# Side-chain choices for a nanobody against a helix-turn-helix protein

The target was a helix-turn-helix domain-containing protein from Flavobacteriales, possibly just one domain of it. All structures and outcomes here were predicted computationally, and none was tested by experiment.

Target sequence: MSTIQFIGTTPNDLINQIKDEIIPSLRNELSAEFQPKEPTKYLSIAEVCEMLQIDRGTLANWRKKKILTAYGIENRVFFKRSEIDDYITQNKLN

Starting nanobody, numbered sequentially rather than by an antibody scheme: DVQLQESGGGLVQAGGSLRLSCAASGSGSTPFMMGWWRQAPGKEREFVARIRRSGSTLLADSVKGRFTISIDSAENTLALQMNRLKPEDTAVYYCFAFNDGEYWGQGTQVTVSS

Co-folded model of the target and the binder:
């Protein structure tokens, strides 16, 4: 537990110091969001099937054969977007 | 299309080591994923290990710490180093590759005597 005392400093001065540190971080986050890229994302079964143009049975087979890795979050199944992109880029189906 | 040829199987004493190889041909690049599956007599084929082109590996719990999987991208050659072998490792080992489809080798026999 720590206590900060403001001797010779107003709360507005402290707020401005925080803003100077926070503003660059927010700018960086907004820039990343406006770029045509995604942060690391997880995709649902339905999203993977749509992206790869495969049915759920094919995806289940690929999970069983360890071709793609599935992650469980609160009884939901997800896939890393980066793994799906790697598959698309490297295999060039069609 | 991809053709897979396994080699390196054989008879080995328990506690010994063996190195399996699988050469992939018919592709200009390393497949997205290559791996090993095995099937003992009267049992279902089971997963052993796989490696993706990215270098990411996965091993079955039963072989972790004993087996190592690697790939030579320049030669498209998959390897499985098997150490501290046990009689329960006795099986036909199949090379598997996934690229534009699923490809299987013909299998190589590994027999571990007690």
């Amino acid at each position: 537990m720590s206590t900060i005392q403001f001797i010779g400093t107003t709360p507005n001065d402290l707020i401005n110091q925080i803003k100077d540190e926070i503003i660059p971080s927010l700018r960086n986050e907004l820039s990343a969001e406006f770029q045509p890229k995604e942060p690391t994302k997880y995709l649902s079964i339905a999203e993977v099937c749509e992206m790869l143009q495969i049915d759920r049975g094919t995806l289940a087979n690929w999970r069983k054969k360890k071709i793609l890795t599935a992650y469980g979050i609160e009884n939901r199944v997800f896939f890393k977007r980066s793994e799906i992109d790697d598959y698309i880029t490297q295999n060039k189906l069609n | 299309d991809v053709q897979l040829q396994e080699s390196g199987g054989g008879l080995v004493q328990a506690g010994g080591s063996l190195r399996l190889s699988c050469a992939a041909s018919g592709s200009g690049s390393t497949p997205f994923m290559m791996g090993w599956w095995r099937q003992a007599p009267g049992k279902e084929r089971e997963f052993v290990a796989r490696i993706r082109r990215s270098g990411s590996t996965l091993l079955a719990d039963s072989v972790k710490g004993r087996f190592t999987i690697s790939i030579d991208s320049a030669e498209n050659t998959l390897a499985l180093q098997m150490n501290r072998l046990k009689p329960e490792d006795t099986a036909v080992y199949y090379c598997f590759a996934f690229n534009d489809g699923e490809y299987w080798g013909q299998g190589t026999q590994v027999t571990v005597s007690s």

The target's site comprised a helical stretch (N61, W62, K64, K65), the following loop (K66 to T69) and a later helical face (E83, D86, Y87, Q90, N91). The nanobody met it with all three complementarity-determining regions (CDRs) and with framework residues W37 and F47, which lay against target K65 and K66 respectively. Each variant was built from, and compared with, the best design up to that point, called the working design.

## 1. R52F/R53N/F98D

R52F/R53N/F98D underperformed the starting design in silico. In CDR2, R52 had formed a salt bridge with target E83 and hydrogen bonds to T69 and the I67 backbone, while R53 had bonded to Q90. In CDR3, F98 had rested on target W62, I67 and Y87. No reliable pose emerged, so explanations are inferences: phenylalanine cannot replace arginine's bonds, and aspartate suits a hydrophobic patch poorly.

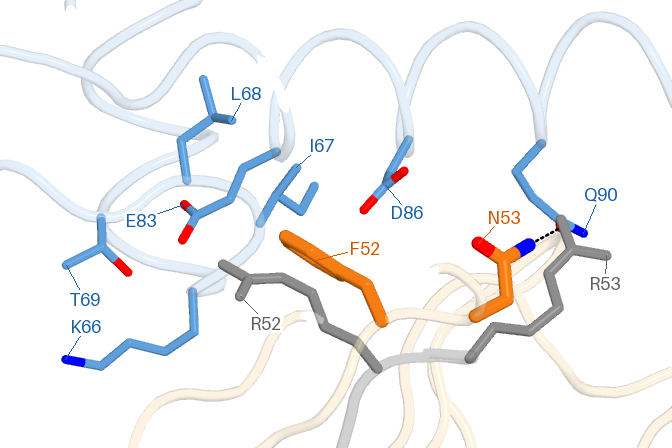
R52F/R53N near target I67, T69, E83 and Q90, with old side chains gray, new ones orange and target residues blue. In every panel, a dashed line is a polar contact in that particular model; the text follows the consensus of the predictions, so the two can differ.

## 2. F32Y/R52I/F96L

The predicted effect of F32Y/R52I/F96L was negative. F32 in CDR1 had contacted target I67, D86 and Y87, and F96 in CDR3 had covered K65 and I67. The variant could not be placed with confidence. Isoleucine lacks the charge and hydrogen-bond donors of R52, a plausible cause, though both aromatic positions changed too.

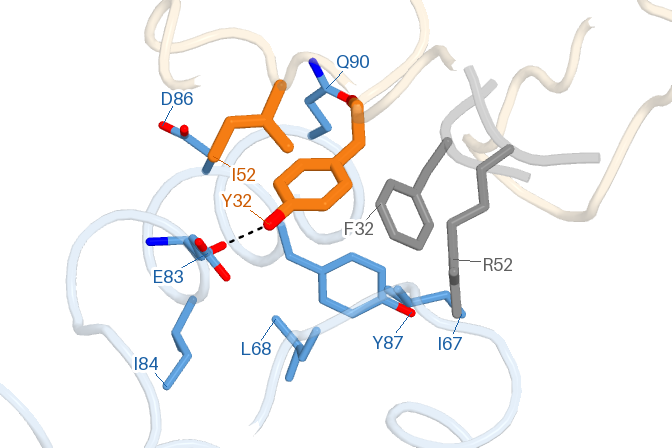
F32Y/R52I beside target I67, E83, D86 and Y87.

## 3. R53K/F96W/F98P

The calculation disfavored R53K/F96W/F98P. The pose became uncertain even though R52 and the positive charge at binder position 53 remained. Proline may have distorted CDR3 while removing the ring that met target W62, I67 and Y87, or tryptophan may have crowded K65 and I67.

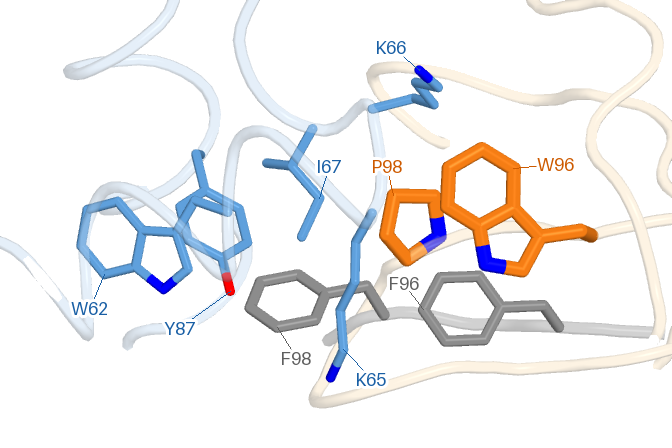
F98P/F96W with target W62, K65, I67 and Y87.

## 4. P31F/M33A/R52Y

P31F/M33A/R52Y underperformed in silico. In CDR1, P31 had made no consistent contact, whereas M33 had leaned on target I67. No dependable arrangement was predicted. Alanine probably covered I67 less well, and tyrosine, although able to hydrogen bond, could not reproduce the salt bridge from R52 to target E83.

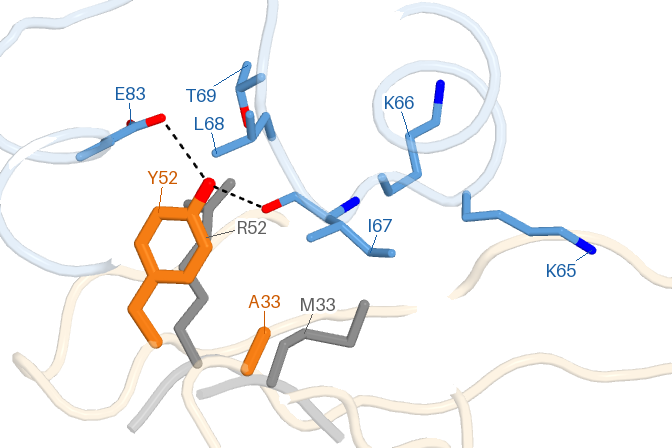
R52Y/M33A near target I67, T69 and E83.

## 5. M33A/R52L/L58D

For M33A/R52L/L58D, the predicted effect was negative, and the starting sequence remained the working design. L58 in CDR2 had lain against target K66. Aspartate might in principle pair with that lysine, but it sacrifices nonpolar contact with the lysine's stem. With M33 and R52 also replaced and no trustworthy pose, that trade could not be judged.

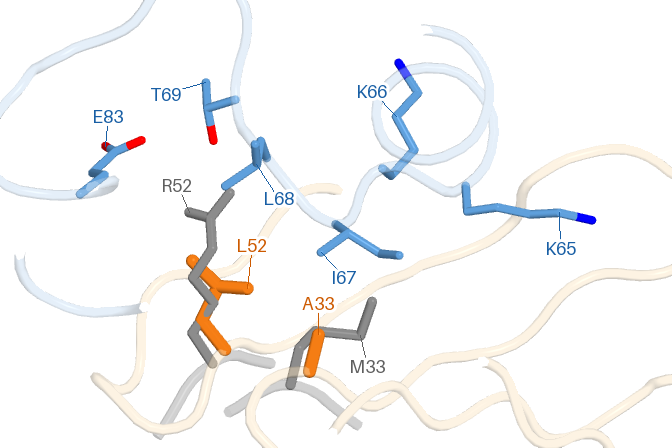
R52L/M33A alongside target K66, I67, T69 and E83.

## 6. F32Y/R53I/D100G

F32Y/R53I/D100G outperformed the starting sequence in silico and became the working design. Y32 kept the old ring's contacts, added target L68 and hydrogen bonded to the E83 backbone, a bond requiring its new hydroxyl. I53 still lay against target Q90, without arginine's hydrogen bond. In CDR3, D100 had only grazed target N91, whereas G100 bonded to it through the backbone. Any of these changes could have contributed.

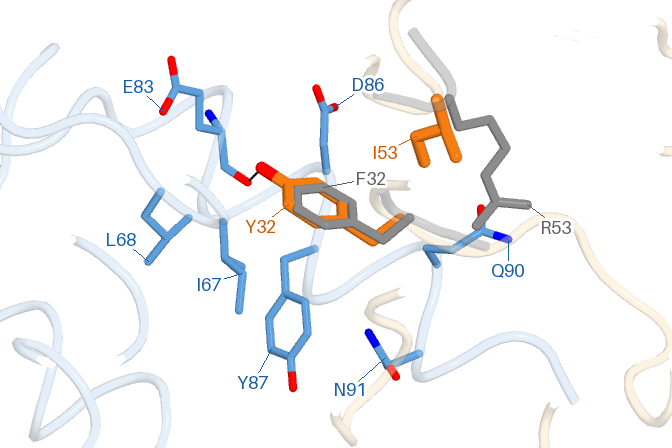
F32Y/R53I with target I67, L68, E83, Y87 and Q90.

## 7. P31F

P31F was favored by the calculation and carried forward. Proline had made no lasting contact and phenylalanine merely brushed target Q90, so contacts hardly explained the gain. Releasing proline's backbone constraint may have helped CDR1 settle. This change had also appeared in variant 4, showing how a group's outcome can conceal a useful member.

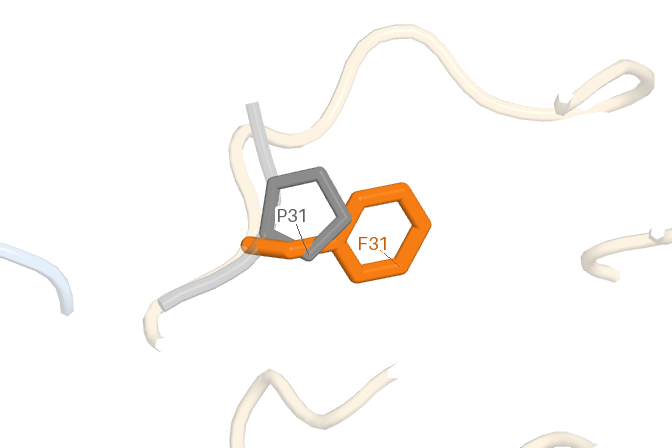
P31F, with the old binder laid onto the new pose and no target residue close enough to draw.

## 8. N99Y

N99Y had a strongly negative predicted effect. This CDR3 asparagine had lightly touched target Y87, Q90 and N91, whereas tyrosine pressed against Q90 alone. The firmer contact did not account for the loss. Perhaps the bulky ring disturbed a region better suited to a small polar side chain.

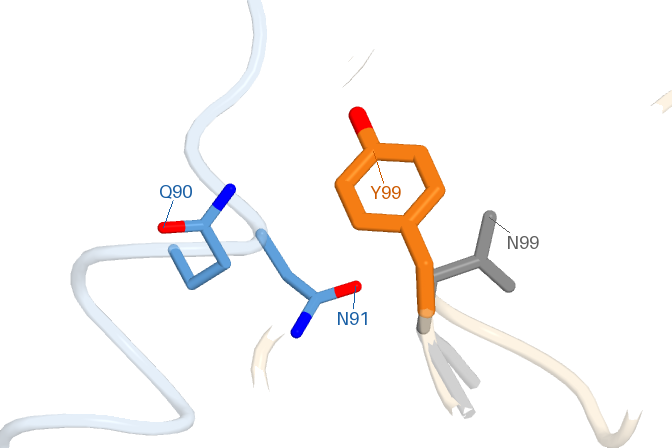
N99Y next to target Q90 and N91.

## 9. R52S/I53L/F96Y

R52S/I53L/F96Y was heavily disfavored by the calculation, and its placement was unresolved. The changes at I53, beside target Q90, and F96, over K65 and I67, were chemically modest. Suspicion therefore fell mainly on serine, which is polar but uncharged and probably too short to span target I67, T69 and E83 as R52 had.

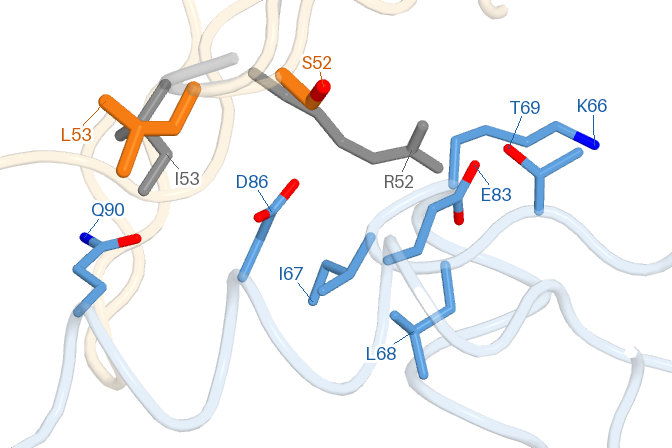
R52S/I53L near target I67, T69, E83 and Q90.

## 10. M33L/G100R/G101R

The predicted effect of M33L/G100R/G101R was positive, making this the working design. L33 preserved methionine's hydrophobic contact with target I67. G100 had by then only skimmed target Y87, while the long R100 side chain lay against N91. Neighboring position 101 made no regular contact before or after.

Elsewhere, binder T30 gained a hydrogen bond to target Q90 and N99 gained one to N91, while F96 lost contact with K65. Closer engagement of the target's helical face may explain the improvement, but no single change could be credited.

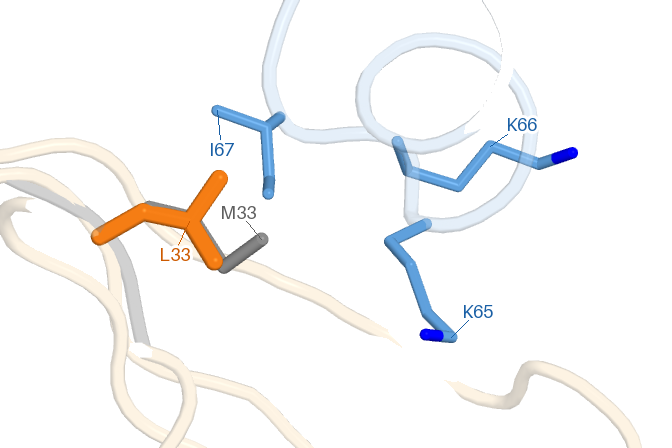
M33L beside target K65, K66 and I67.

## 11. T30G

T30G was essentially neutral in the calculation and was not kept. Glycine lost the side-chain hydrogen bond from this CDR1 threonine to target Q90 but retained the backbone bond, and binder S29 added another through its own backbone. The main chain apparently could satisfy Q90 without threonine's hydroxyl.

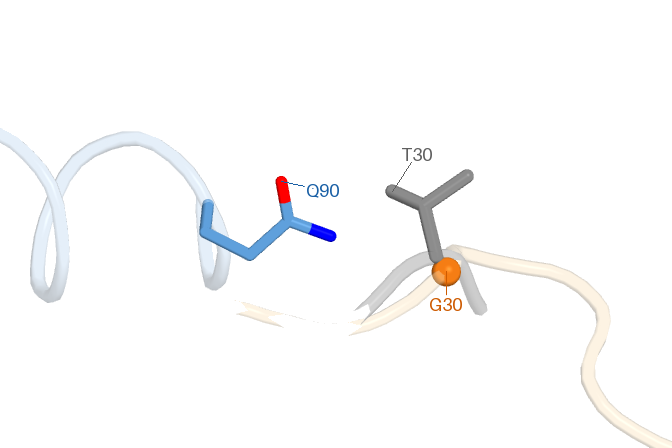
T30G next to target Q90.

## 12. T30Y/R52T/E102M

T30Y/R52T/E102M underperformed by a wide margin in silico. E102 in CDR3 had hydrogen bonded to target N61 and formed a salt bridge with K65. Replacing it along with R52 removed the binder's charged partners for both K65 and E83, which may explain why no credible pose was found. The effect of tyrosine near target Q90 could not be separated out.

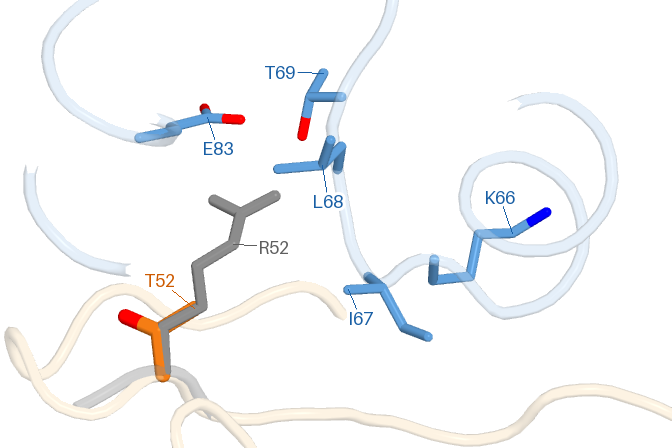
R52T near target I67, T69 and E83, with the variant laid onto the earlier design's pose.

## 13. T30V/Y32F/R100G

T30V/Y32F/R100G was disfavored by the calculation. V30 lost threonine's side-chain bond but made backbone bonds to target Q90 and N94 and touched L93. F32 kept the ring contacts and added Q90, yet lost the bond to the E83 backbone. G100 gave up arginine's contact with target N91, and binder N99 lost its bond there. The new contacts seemingly did not repay these losses.

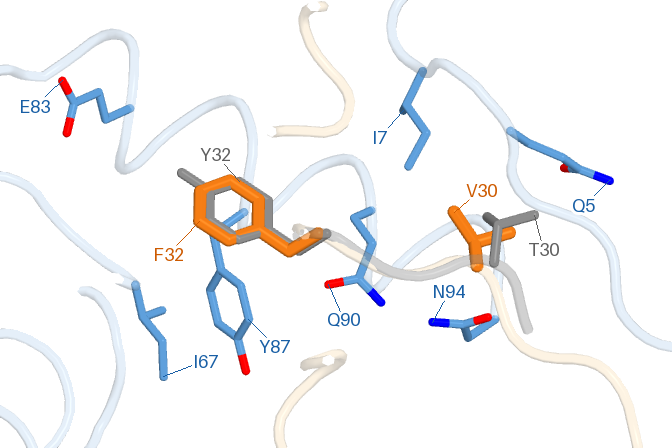
Y32F/T30V with target I67, E83, Y87, Q90 and N94, the old binder laid onto the new pose.

## 14. S56E

S56E left the predicted outcome about the same and was not adopted. Neither serine nor glutamate at this CDR2 position consistently reached the target, which probably explains the tolerance for added charge. Binder I53 regained contact with target Q90, without evident benefit.

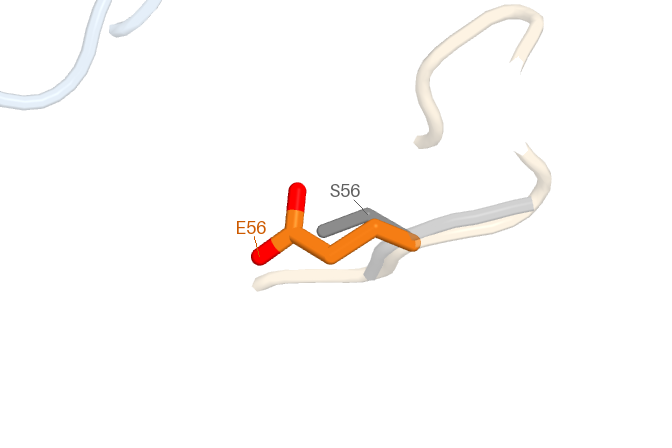
S56E, with no target residue near enough to draw.

## 15. F31W/R50S/R100F

For F31W/R50S/R100F, the predicted effect was sharply negative. W31, like F31, only grazed target Q90. In CDR2, S50 lost arginine's hydrogen bond to the target K66 backbone, although R52 picked up a bond there. F100 merely brushed target Y87 and N91, and T30 lost its backbone bond to Q90. Renewed contacts from I53 to Q90 and F96 to K65 apparently could not offset a looser hold on both loop and helix.

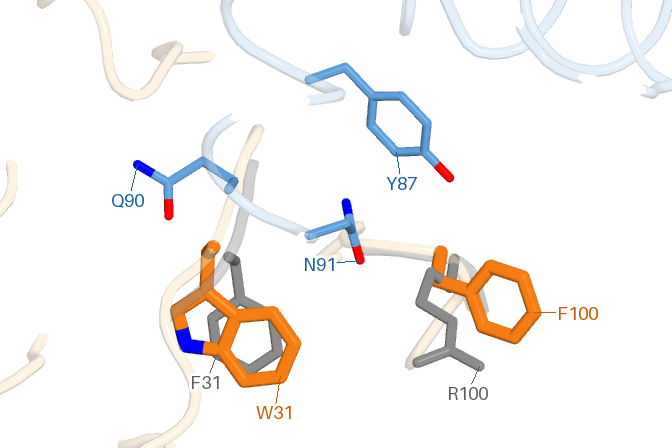
R100F/F31W near target Y87, Q90 and N91.

## 16. S29E

S29E made no appreciable difference in silico, so the working design stood. This CDR1 serine had only lightly touched target Q90, and glutamate made no persistent contact, consistent with a peripheral position.

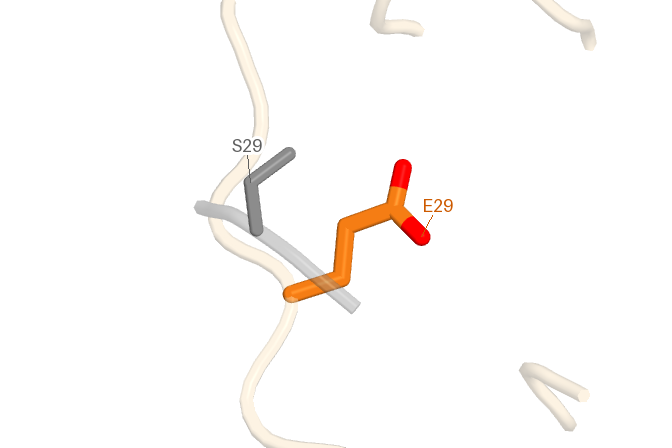
S29E, with the old binder laid onto the new pose and no target residue within drawing range.

## The resulting design

The best design overall was variant 10, carrying P31F/F32Y/M33L/R53I/D100R/G101R relative to the start. It outperformed the starting nanobody by a large margin in silico, although confidence in its predicted interface was only moderate.

Final sequence: DVQLQESGGGLVQAGGSLRLSCAASGSGSTFYLMGWWRQAPGKEREFVARIRISGSTLLADSVKGRFTISIDSAENTLALQMNRLKPEDTAVYYCFAFNRREYWGQGTQVTVSS

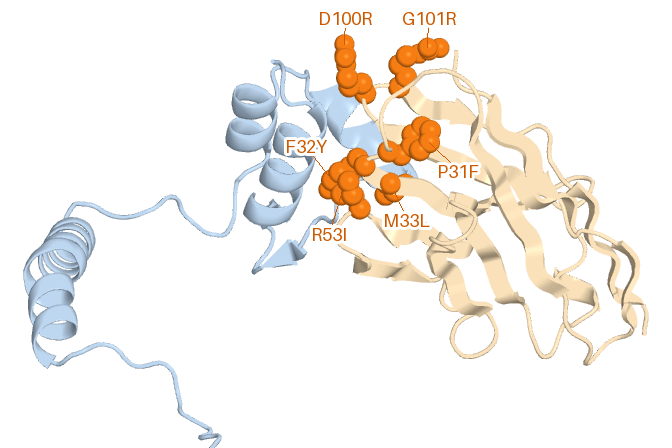
The whole final complex, with the target pale blue, the binder pale orange and side chains differing from the start as orange spheres.

## What the predictions favored at this site

The predictions favored a hydrophobic center, with binder Y32, L33, F96 and F98 around target I67, and F98 also covering W62 and Y87. Tyrosine at 32 offered an additional bond to the E83 backbone. Binder W37, W104, F47 and L58 supplied nonpolar surfaces for target K65 and K66.

Long, charged side chains flanked this center: binder R52 for target E83, T69 and the I67 backbone, R50 for the K66 backbone, and E102 for K65 and N61. Every variant replacing R52 lacked a reliable pose, although each carried other changes.

Toward target Q90 and N91, the favored design used CDR1 backbone bonding, a small polar N99 and a long R100. Single changes supported phenylalanine over proline at binder position 31 and showed some freedom at 29, 30 and 56. The calculations argued directly against tyrosine at 99 and, less conclusively, against removing the ring of F98 or the charges of R50, R52 and E102.